User: How can a small helical binder grip a surface made mostly of loops, where aromatic rings lie among exposed backbone groups and charges? The protein in question is gamma-glutamyl cyclotransferase from Melvirus.

Target: MDLSQQLVNKTVAVYGTLRKGCGNHHILQGLDFQRDVIQGFKMYDLGGFPYVVHTGDHNDSISVELYEVPDYDTARRLDSLEGYHHTQGFTGFYNRIKVRTALNKEVYLYVFPNHEGEDEIESGDWVYHTDQRGWL

Starting minibinder: SREELIEALISKAEQAIRAVERAVREEDYDILDFVEGASRKLAKFIASQRRERPELRRNPRFVRLTSLAEYLQKLLEIAKEIAAQ

Modelled complex:
């Protein structure tokens, strides 16, 4: 079964290098987006790209951009970039889950399973974080 | 903890290697793009940690992760060549 088909005509929340102005945004180029917040997650730095972990604490939040995924090619490119695939003993680099945003949108989110890191991005905002460090 | 993260990444690298081996054995190469995505993220993590924490070069589990990631990259190169034939 091709899991990338599940994203077609659905909304993805991106929080890292896929965001507008970041290095992988070209996959989403030309698409409109809405800014939103997802609660219950912390963001960590993995060395030039972030990951997020579910905490369940409403005080933890991440800043996201929401994109409708227009077609299978875009969906597959997103899953390929994030290393998401579930088949025959391979769960991929990230998992992909459905969550509800602060503005009450149902979205897909790429998450790292259940490991709190040591390099938390306390703002929950990758673009703000990289601007403060001068990486852009 | 960083130790727990390294162990999780070792497990992911091992799964990815098995997925590439299976793809070649069964001549079913669709998964290779997704494994390549995972491989690039592993490589980026390793490079960053070597820069920021040079003492990890003596950590046996980090050395294991590095070896698996390098093997995975070589295996992917071979698998993609096979798939293109």
């Amino acid at each position: 079964m091709d899991l990338s088909q599940q994203l077609v005509n659905k909304t993805v929340a991106v929080y890292g290098t896929l965001r507008k102005g970041c290095g992988n945004h070209h996959i989403l180029q030309g698409l409109d987006f809405q800014r939103d917040v997802i609660q219950g997650f912390k963001m960590y730095d993995l060395g030039g790209f972030p990951y997020v972990v579910h905490t369940g604490d409403h005080n933890d939040s991440i800043s996201v951009e929401l994109y409708e995924v227009p077609d299978y090619d875009t969906a597959r490119r997103l899953d390929s970039l994030e290393g998401y695939h579930h088949t025959q003993g391979f769960t991929g680099f990230y998992n992909r889950i459905k969550v509800r945003t602060a503005l009450n949108k149902e979205v897909y989110l790429y998450v790292f399973p259940n490991h709190e890191g040591e390099d938390e991005i306390e703002s929950g905002d990758w673009v703000y974080h990289t601007d403060q460090r001068g990486w852009l | 903890s960083r130790e727990e993260l390294i162990e999780a990444l070792i497990s992911k690298a091992e799964q990815a290697i098995r997925a590439v081996e299976r793809a070649v054995r069964e001549e079913d190469y669709d998964i290779l793009d997704f494994v390549e995505g995972a491989s690039r993220k592993l490589a980026k993590f390793i490079a960053s940690q070597r820069r920021e924490r040079p003492e990890l070069r003596r950590n046996p589990r980090f050395v294991r992760l590095t070896s698996l990631a390098e093997y995975l990259q070589k295996l992917l190169e071979i698998a993609k060549e096979i798939a293109a034939q």

Advisor: It has to cover the rings with nonpolar side chains while giving polar groups partners in place of the water they lose. This binder uses its first two helices. All structures and binding outcomes here are computed, not measured.

User: The first trial changes the binder by R22L/A38M/F45Y. R22 grazes the target's Q88, A38 hardly reaches its G83, F90 and F93, and F45 rests on its L46. What happens?

Advisor: The variant outperforms the start by a wide margin in silico and becomes the parent, the design that further changes build on. M38, on helix 2, packs against the target's F90, G92 and F93, while L22 has no stable contact and Y45 stays on L46. Methionine plausibly fills a gap between the rings, though this trial cannot separate the changes.

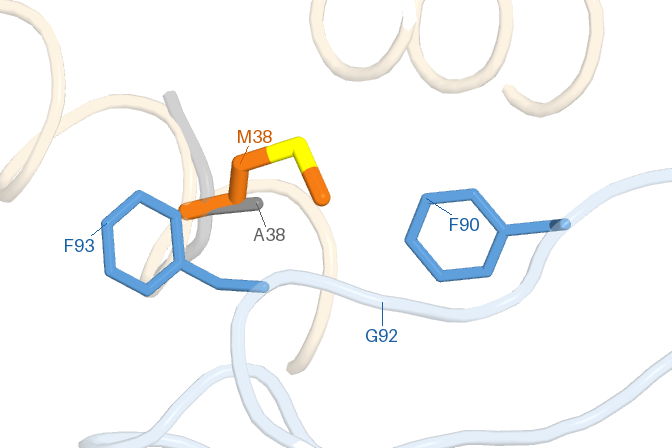
A38M beside the target's F90, G92 and F93, with the old side chain gray, the new one orange and target residues blue. The close-ups each come from a single predicted structure, whose polar contacts are dashed; a bond that most other predictions lack is treated as absent in the text.

User: What about A8L/D33N? A8, on helix 1, skims the target's N114, and D33 forms a salt bridge with its R76.

Advisor: It performs about the same in silico, so the parent stays. L8 reaches the target's F112 and P113, but the binder's L9 loses F112 and N33 gives up the bridge. Gains and losses may cancel.

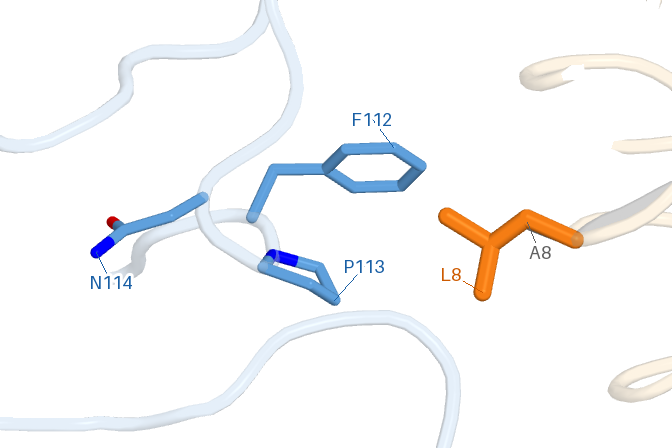
A8L with the target's F112, P113 and N114.

User: And Q15E/K44M? Q15 hydrogen-bonds to the target's T91, backbone included. K44 lies against its G48 and F49, bonding to the G48 backbone.

Advisor: This is expected to be a stronger binder, and both changes carry forward. E15 keeps the T91 bonds and packs on the target's F90 and T91, while M44 retains the old packing. A carboxylate may accept those bonds better, or methionine may suit the F49 ring better than lysine.

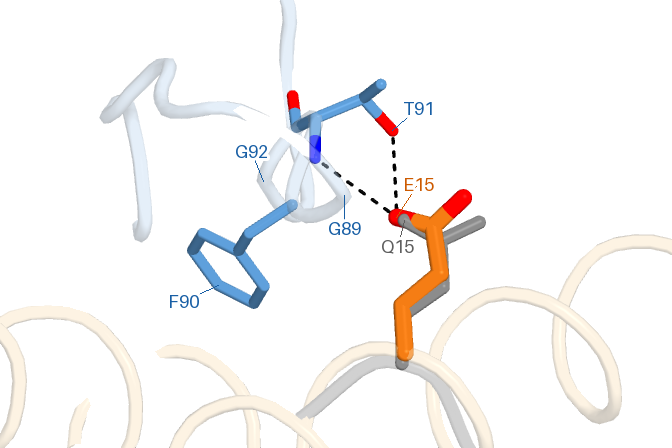
Q15E with the target's G89, F90, T91 and G92.

User: How does F34T/K41Y/R53Y fare? F34 covers the target's R76, D79, S80 and H85. K41 lies among its F49, F93 and Y94 and pairs with E82, and R53 pairs with D119.

Advisor: It underperforms badly in silico and is dropped. T34 shifts to the target's G83, Y84, H85 and F90, Y41 keeps its packing but only hydrogen-bonds to E82, and Y53 hardly reaches D119. Losing a broad ring and two salt bridges together probably explains it.

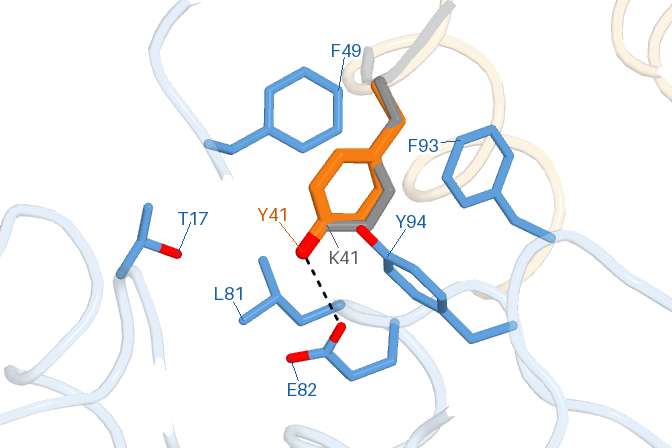
K41Y among the target's T17, F49, L81, E82, F93 and Y94.

User: Consider E15Q/G37E/K41R. E15 bonds to the target's T91, G37 brushes its S80 and L81, and K41 bridges to its E82.

Advisor: A much weaker binder is expected, so the parent stands. Q15 loses the T91 bonds, E37 presses on the target's L81, and the binder's D30 lets go of R76. R41 keeps the bridge and adds hydrogen bonds. Glutamine bonded to T91 earlier, so the added bulk at binder positions 37 and 41 may be shifting the fit.

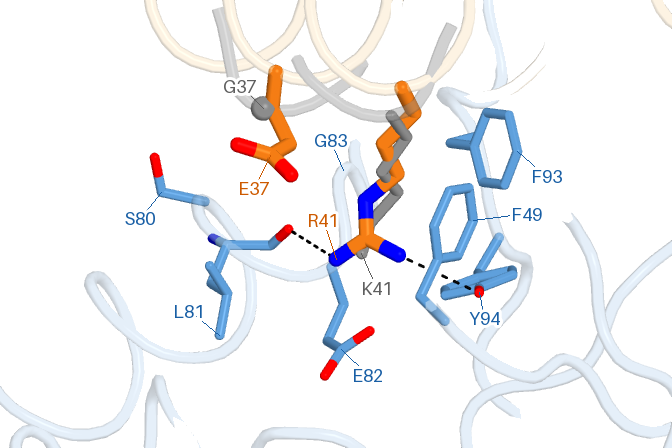
K41R and G37E near the target's F49, L81, E82, F93 and Y94.

User: What does K12I/Y45A do? K12 packs on the target's F93, F112 and P113 and bonds to the backbone of G92 and F93. Y45 sits on its L46.

Advisor: In silico it falls far below the parent and is discarded. I12 still touches F93 and F112 but cannot donate side-chain hydrogen bonds, and A45 meets L46 with only a methyl group. Either loss could be responsible.

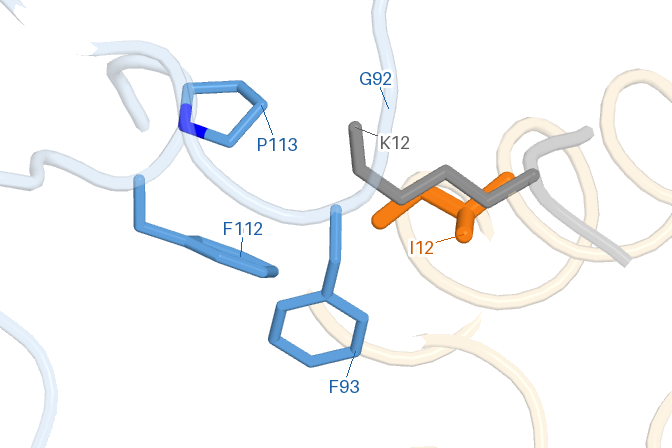
K12I with the target's G92, F93, F112 and P113.

User: Take L22R/Y45F. L22 has no lasting contact, and Y45 leans on the target's L46.

Advisor: Predicted binding is essentially unchanged, and the parent is retained. R22 bonds to the target's Q88 backbone, and F45 still covers L46. Undoing these two changes costs nothing evident, which points to M38 as the source of the first trial's gain.

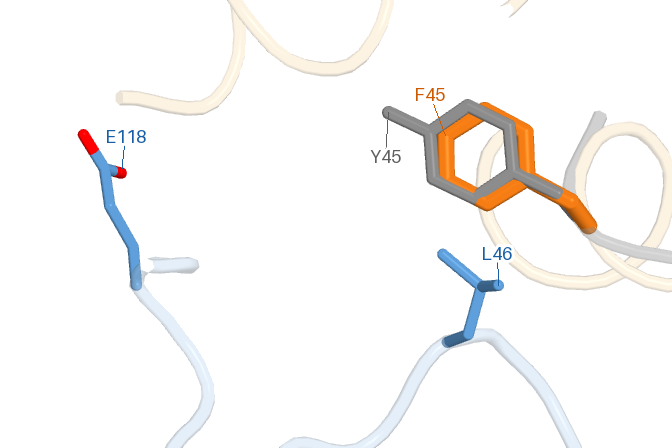
Y45F with the target's L46 and E118.

User: And D33Y/K41M, where D33 pairs with the target's R76 and K41 with its E82?

Advisor: The two designs come out level in silico, so the parent stays. Y33 packs on the target's R76 and S80, and M41 keeps all of lysine's packing partners. Neither bridge seems indispensable, although the tyrosine may be compensating.

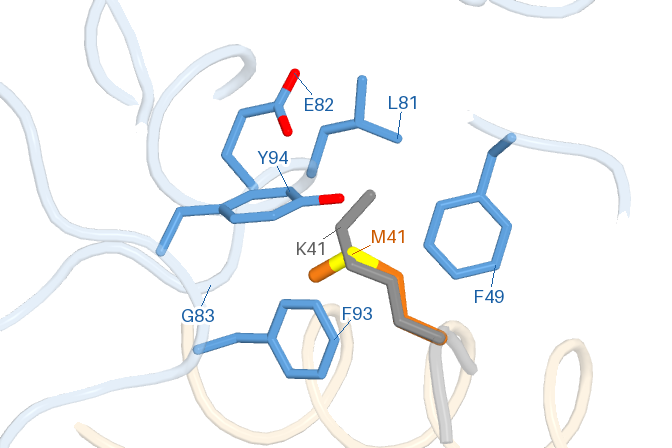
K41M among the target's F49, L81, E82, G83, F93 and Y94.

User: What of M38S/K41I/M44L? M38 touches the target's F90, G92 and F93, K41 its E82 and the surrounding rings, and M44 its G48 and F49.

Advisor: This variant is expected to be a weaker binder and is set aside. S38 bonds to the F93 backbone but loses F90 and G92, I41 packs without a bridge, and L44 touches only F49. Reopening the gap at binder position 38 is a likely contributor.

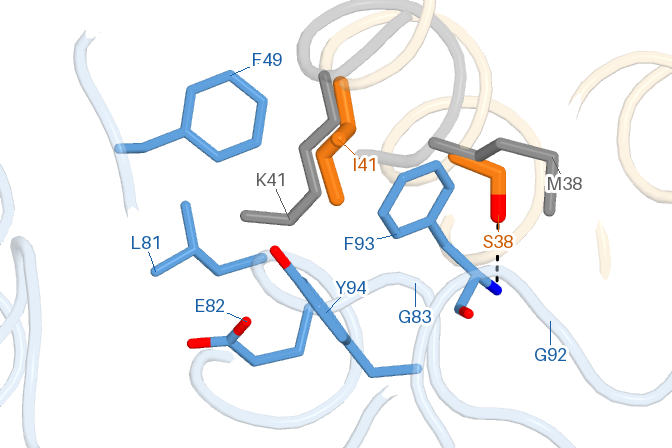
K41I and M38S near the target's F49, E82, G92, F93 and Y94.

User: How about I31M/Y45E? I31 packs against the target's H85 and F90, and Y45 against its L46.

Advisor: It underperforms severely in silico and is not kept. The complex cannot be modelled with confidence, so the new contacts are unknown. A charge beside the nonpolar L46 could be costly, as could losing isoleucine's compact shape.

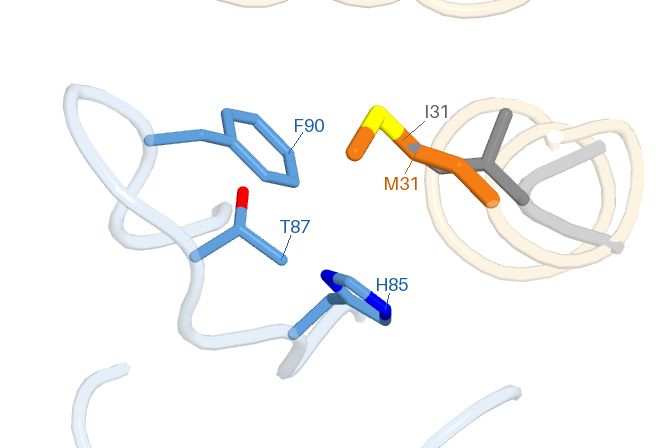
I31M with the target's H85, T87 and F90.

User: In A8I/A16G, A8 only brushes the target's H115, and A16 its F90. What is predicted?

Advisor: It outperforms the parent in silico and replaces it. I8 packs on the target's F112, P113 and H115, while G16 remains marginal to F90. The added nonpolar contact is the likelier cause. Still, leucine here brought no gain when paired with D33N, so isoleucine's shape or the glycine may matter.

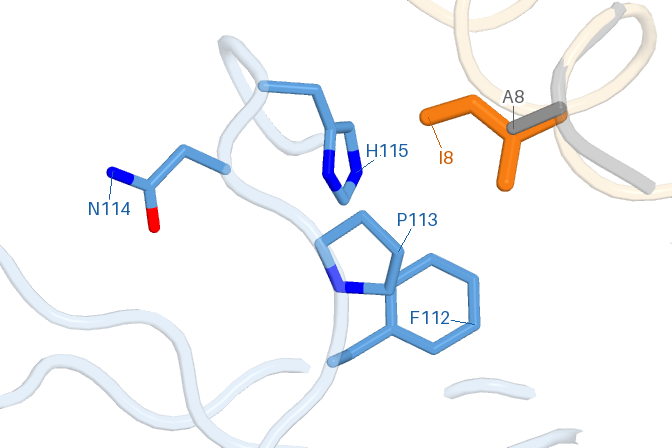
A8I with the target's F112, P113, N114 and H115.

User: And E3Q/D33P? E3 makes no regular contact, and D33 bridges to the target's R76.

Advisor: No real difference is predicted, and the parent holds. Q3 stays clear, and P33 only skims the target's R76 and S80. Again this bridge looks dispensable, perhaps because the binder's D30 also pairs with R76.

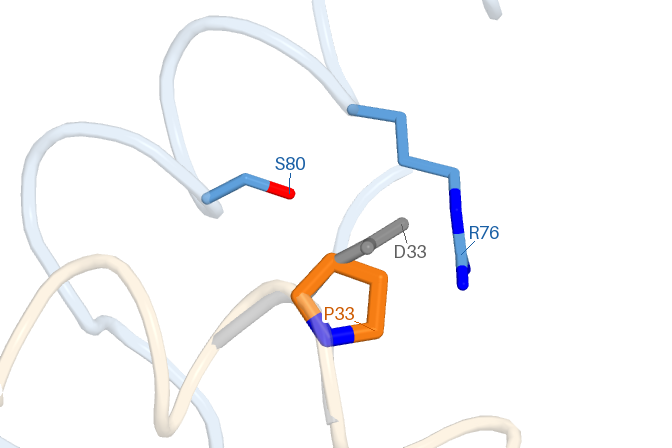
D33P with the target's R76 and S80.

User: What happens with K12F/E15L? K12 bonds to the target's G92 and F93 backbone, and E15 to its T91.

Advisor: The variant is expected to be a far weaker binder and is rejected. F12 preserves the packing on the target's F93, F112 and P113, but L15 hardly meets the loop, and both sets of hydrogen bonds vanish. Nonpolar side chains probably leave that backbone without partners.

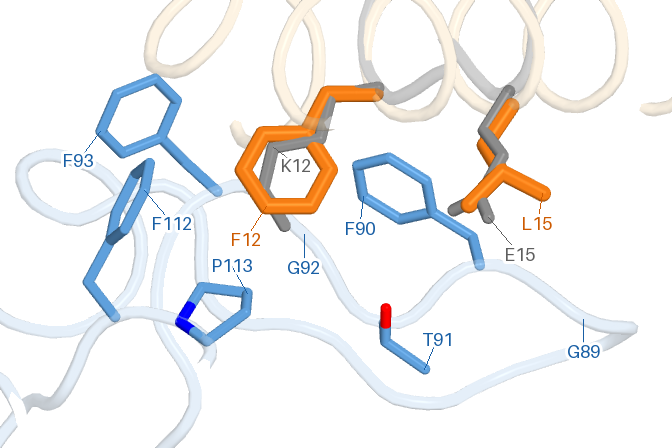
K12F and E15L along the target's G89 to F93, with F112 and P113.

User: Then E15Y/E52H? E15 holds the target's T91 and touches its F90, while E52 pairs with its R133.

Advisor: This pair underperforms in silico, leaving the parent in place. Y15 keeps F90 but not the T91 bonds, and H52 loses contact. Either missing polar link could account for the decline.

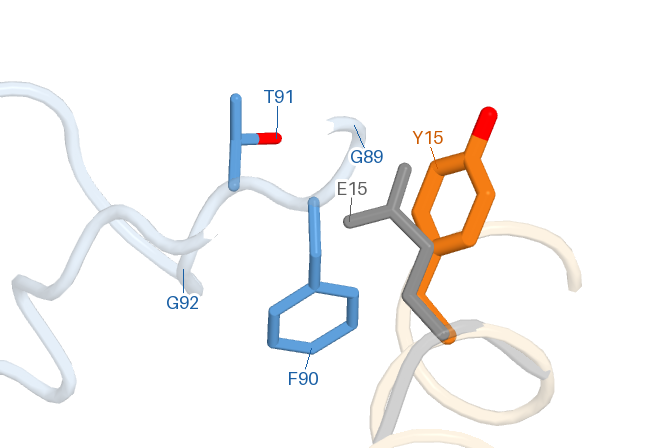
E15Y with the target's G89, F90, T91 and G92.

User: What about L22R/A69V? Neither L22 nor A69, on helix 4, has a steady partner on the target.

Advisor: It matches the parent in silico and is not adopted. R22 merely grazes the target's Q88 and V69 stays out of contact, so the interface probably changes little.

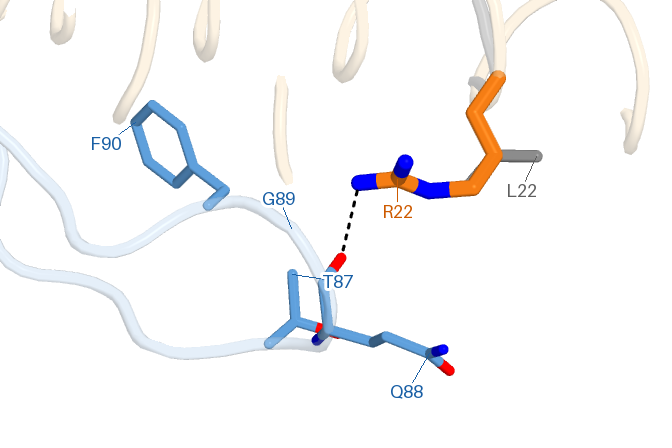
L22R with the target's T87, Q88, G89 and F90.

User: And L22R/R50K, where R50, like L22, lacks a lasting contact?

Advisor: Expected binding is similar, and the parent remains. R22 again brushes the target's Q88, while K50 keeps the positive charge and finds no partner.

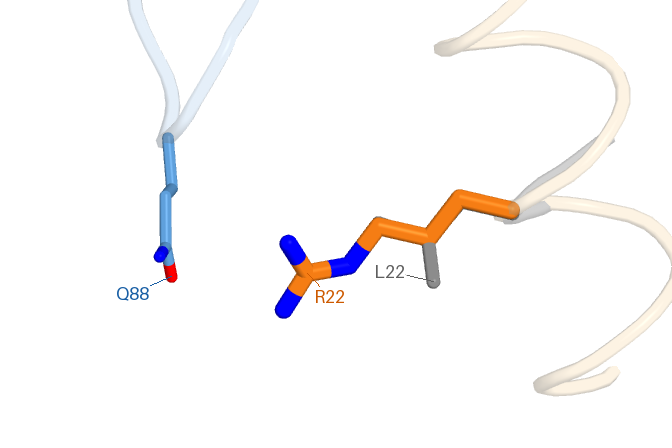
L22R with the target's Q88.

User: How does E4A/L22R do? E4 rests against the target's H115, and L22 is unengaged.

Advisor: It ties with the parent in silico, so neither change is taken. A4 largely loses H115, and R22 bonds to the target's Q88 backbone. Both contacts lie at the rim, where competing water probably limits their value.

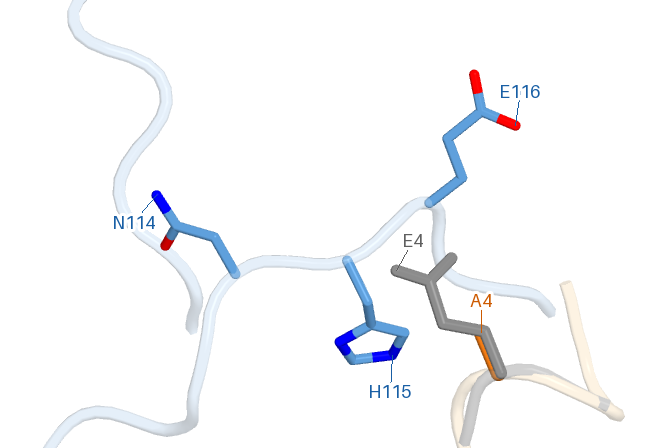
E4A with the target's N114, H115 and E116.

User: And L5I/K41L? L5 packs on the target's L46, F112 and H115, and K41 on its F49, F93 and Y94 while pairing with E82.

Advisor: A weaker binder is expected, and the parent is kept. I5 only grazes leucine's former partners, and L41 packs without the bridge. Since methionine was tolerated at binder position 41, lost packing at 5 or branching at 41 seems likelier than charge alone.

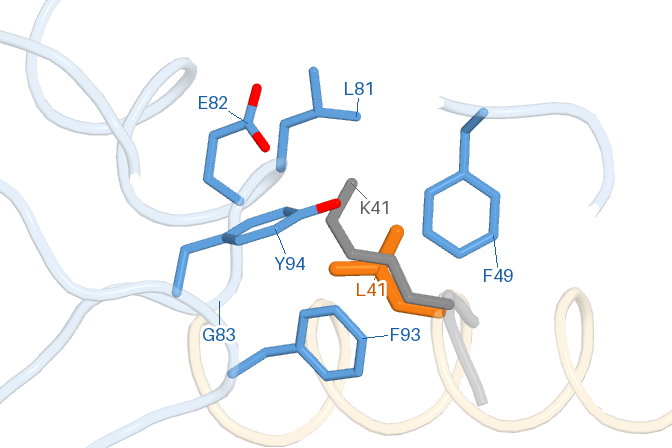
K41L among the target's F49, L81, E82, G83, F93 and Y94.

User: Which design comes out best, and what does this target want?

Advisor: The best carries A8I/Q15E/A16G/R22L/A38M/K44M/F45Y. It greatly outperforms the start in silico, with a confidently predicted interface.

Final design: SREELIEILISKAEEGIRAVELAVREEDYDILDFVEGMSRKLAMYIASQRRERPELRRNPRFVRLTSLAEYLQKLLEIAKEIAAQ

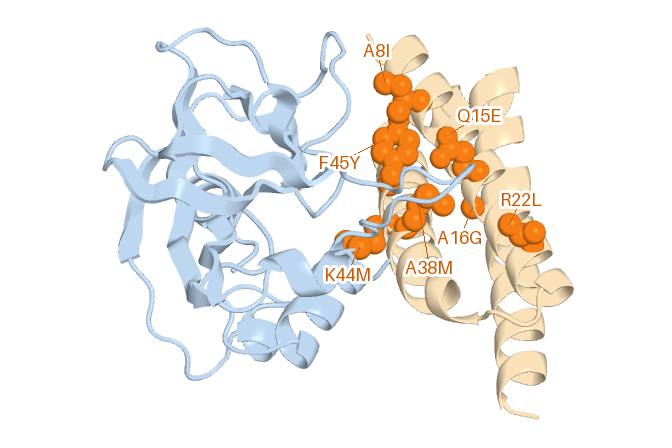
The whole final complex, with the target pale blue, the binder pale orange and side chains that differ from the start as orange spheres.

The predictions favor nonpolar cover for the target's rings. The best-supported case is the binder's M38, against the target's F90 and F93. The binder's L5 and I8 cover F112, its I31 and F34 meet H85, its M44 covers F49, and either phenylalanine or tyrosine at 45 suits L46.

They also favor polar partners for the target's T91 to F93 loop, supplied by the binder's K12 and E15. Binder position 41 appears to prefer a slender, flexible chain such as lysine or methionine, whereas 22 and 33 tolerate variety.

Avoid nonpolar replacements at binder positions 12 and 15, shrinking 34, 38 or 45, a charge at 45, and crowding at 37 and 41. These cautions are inferences, because each such change came with others.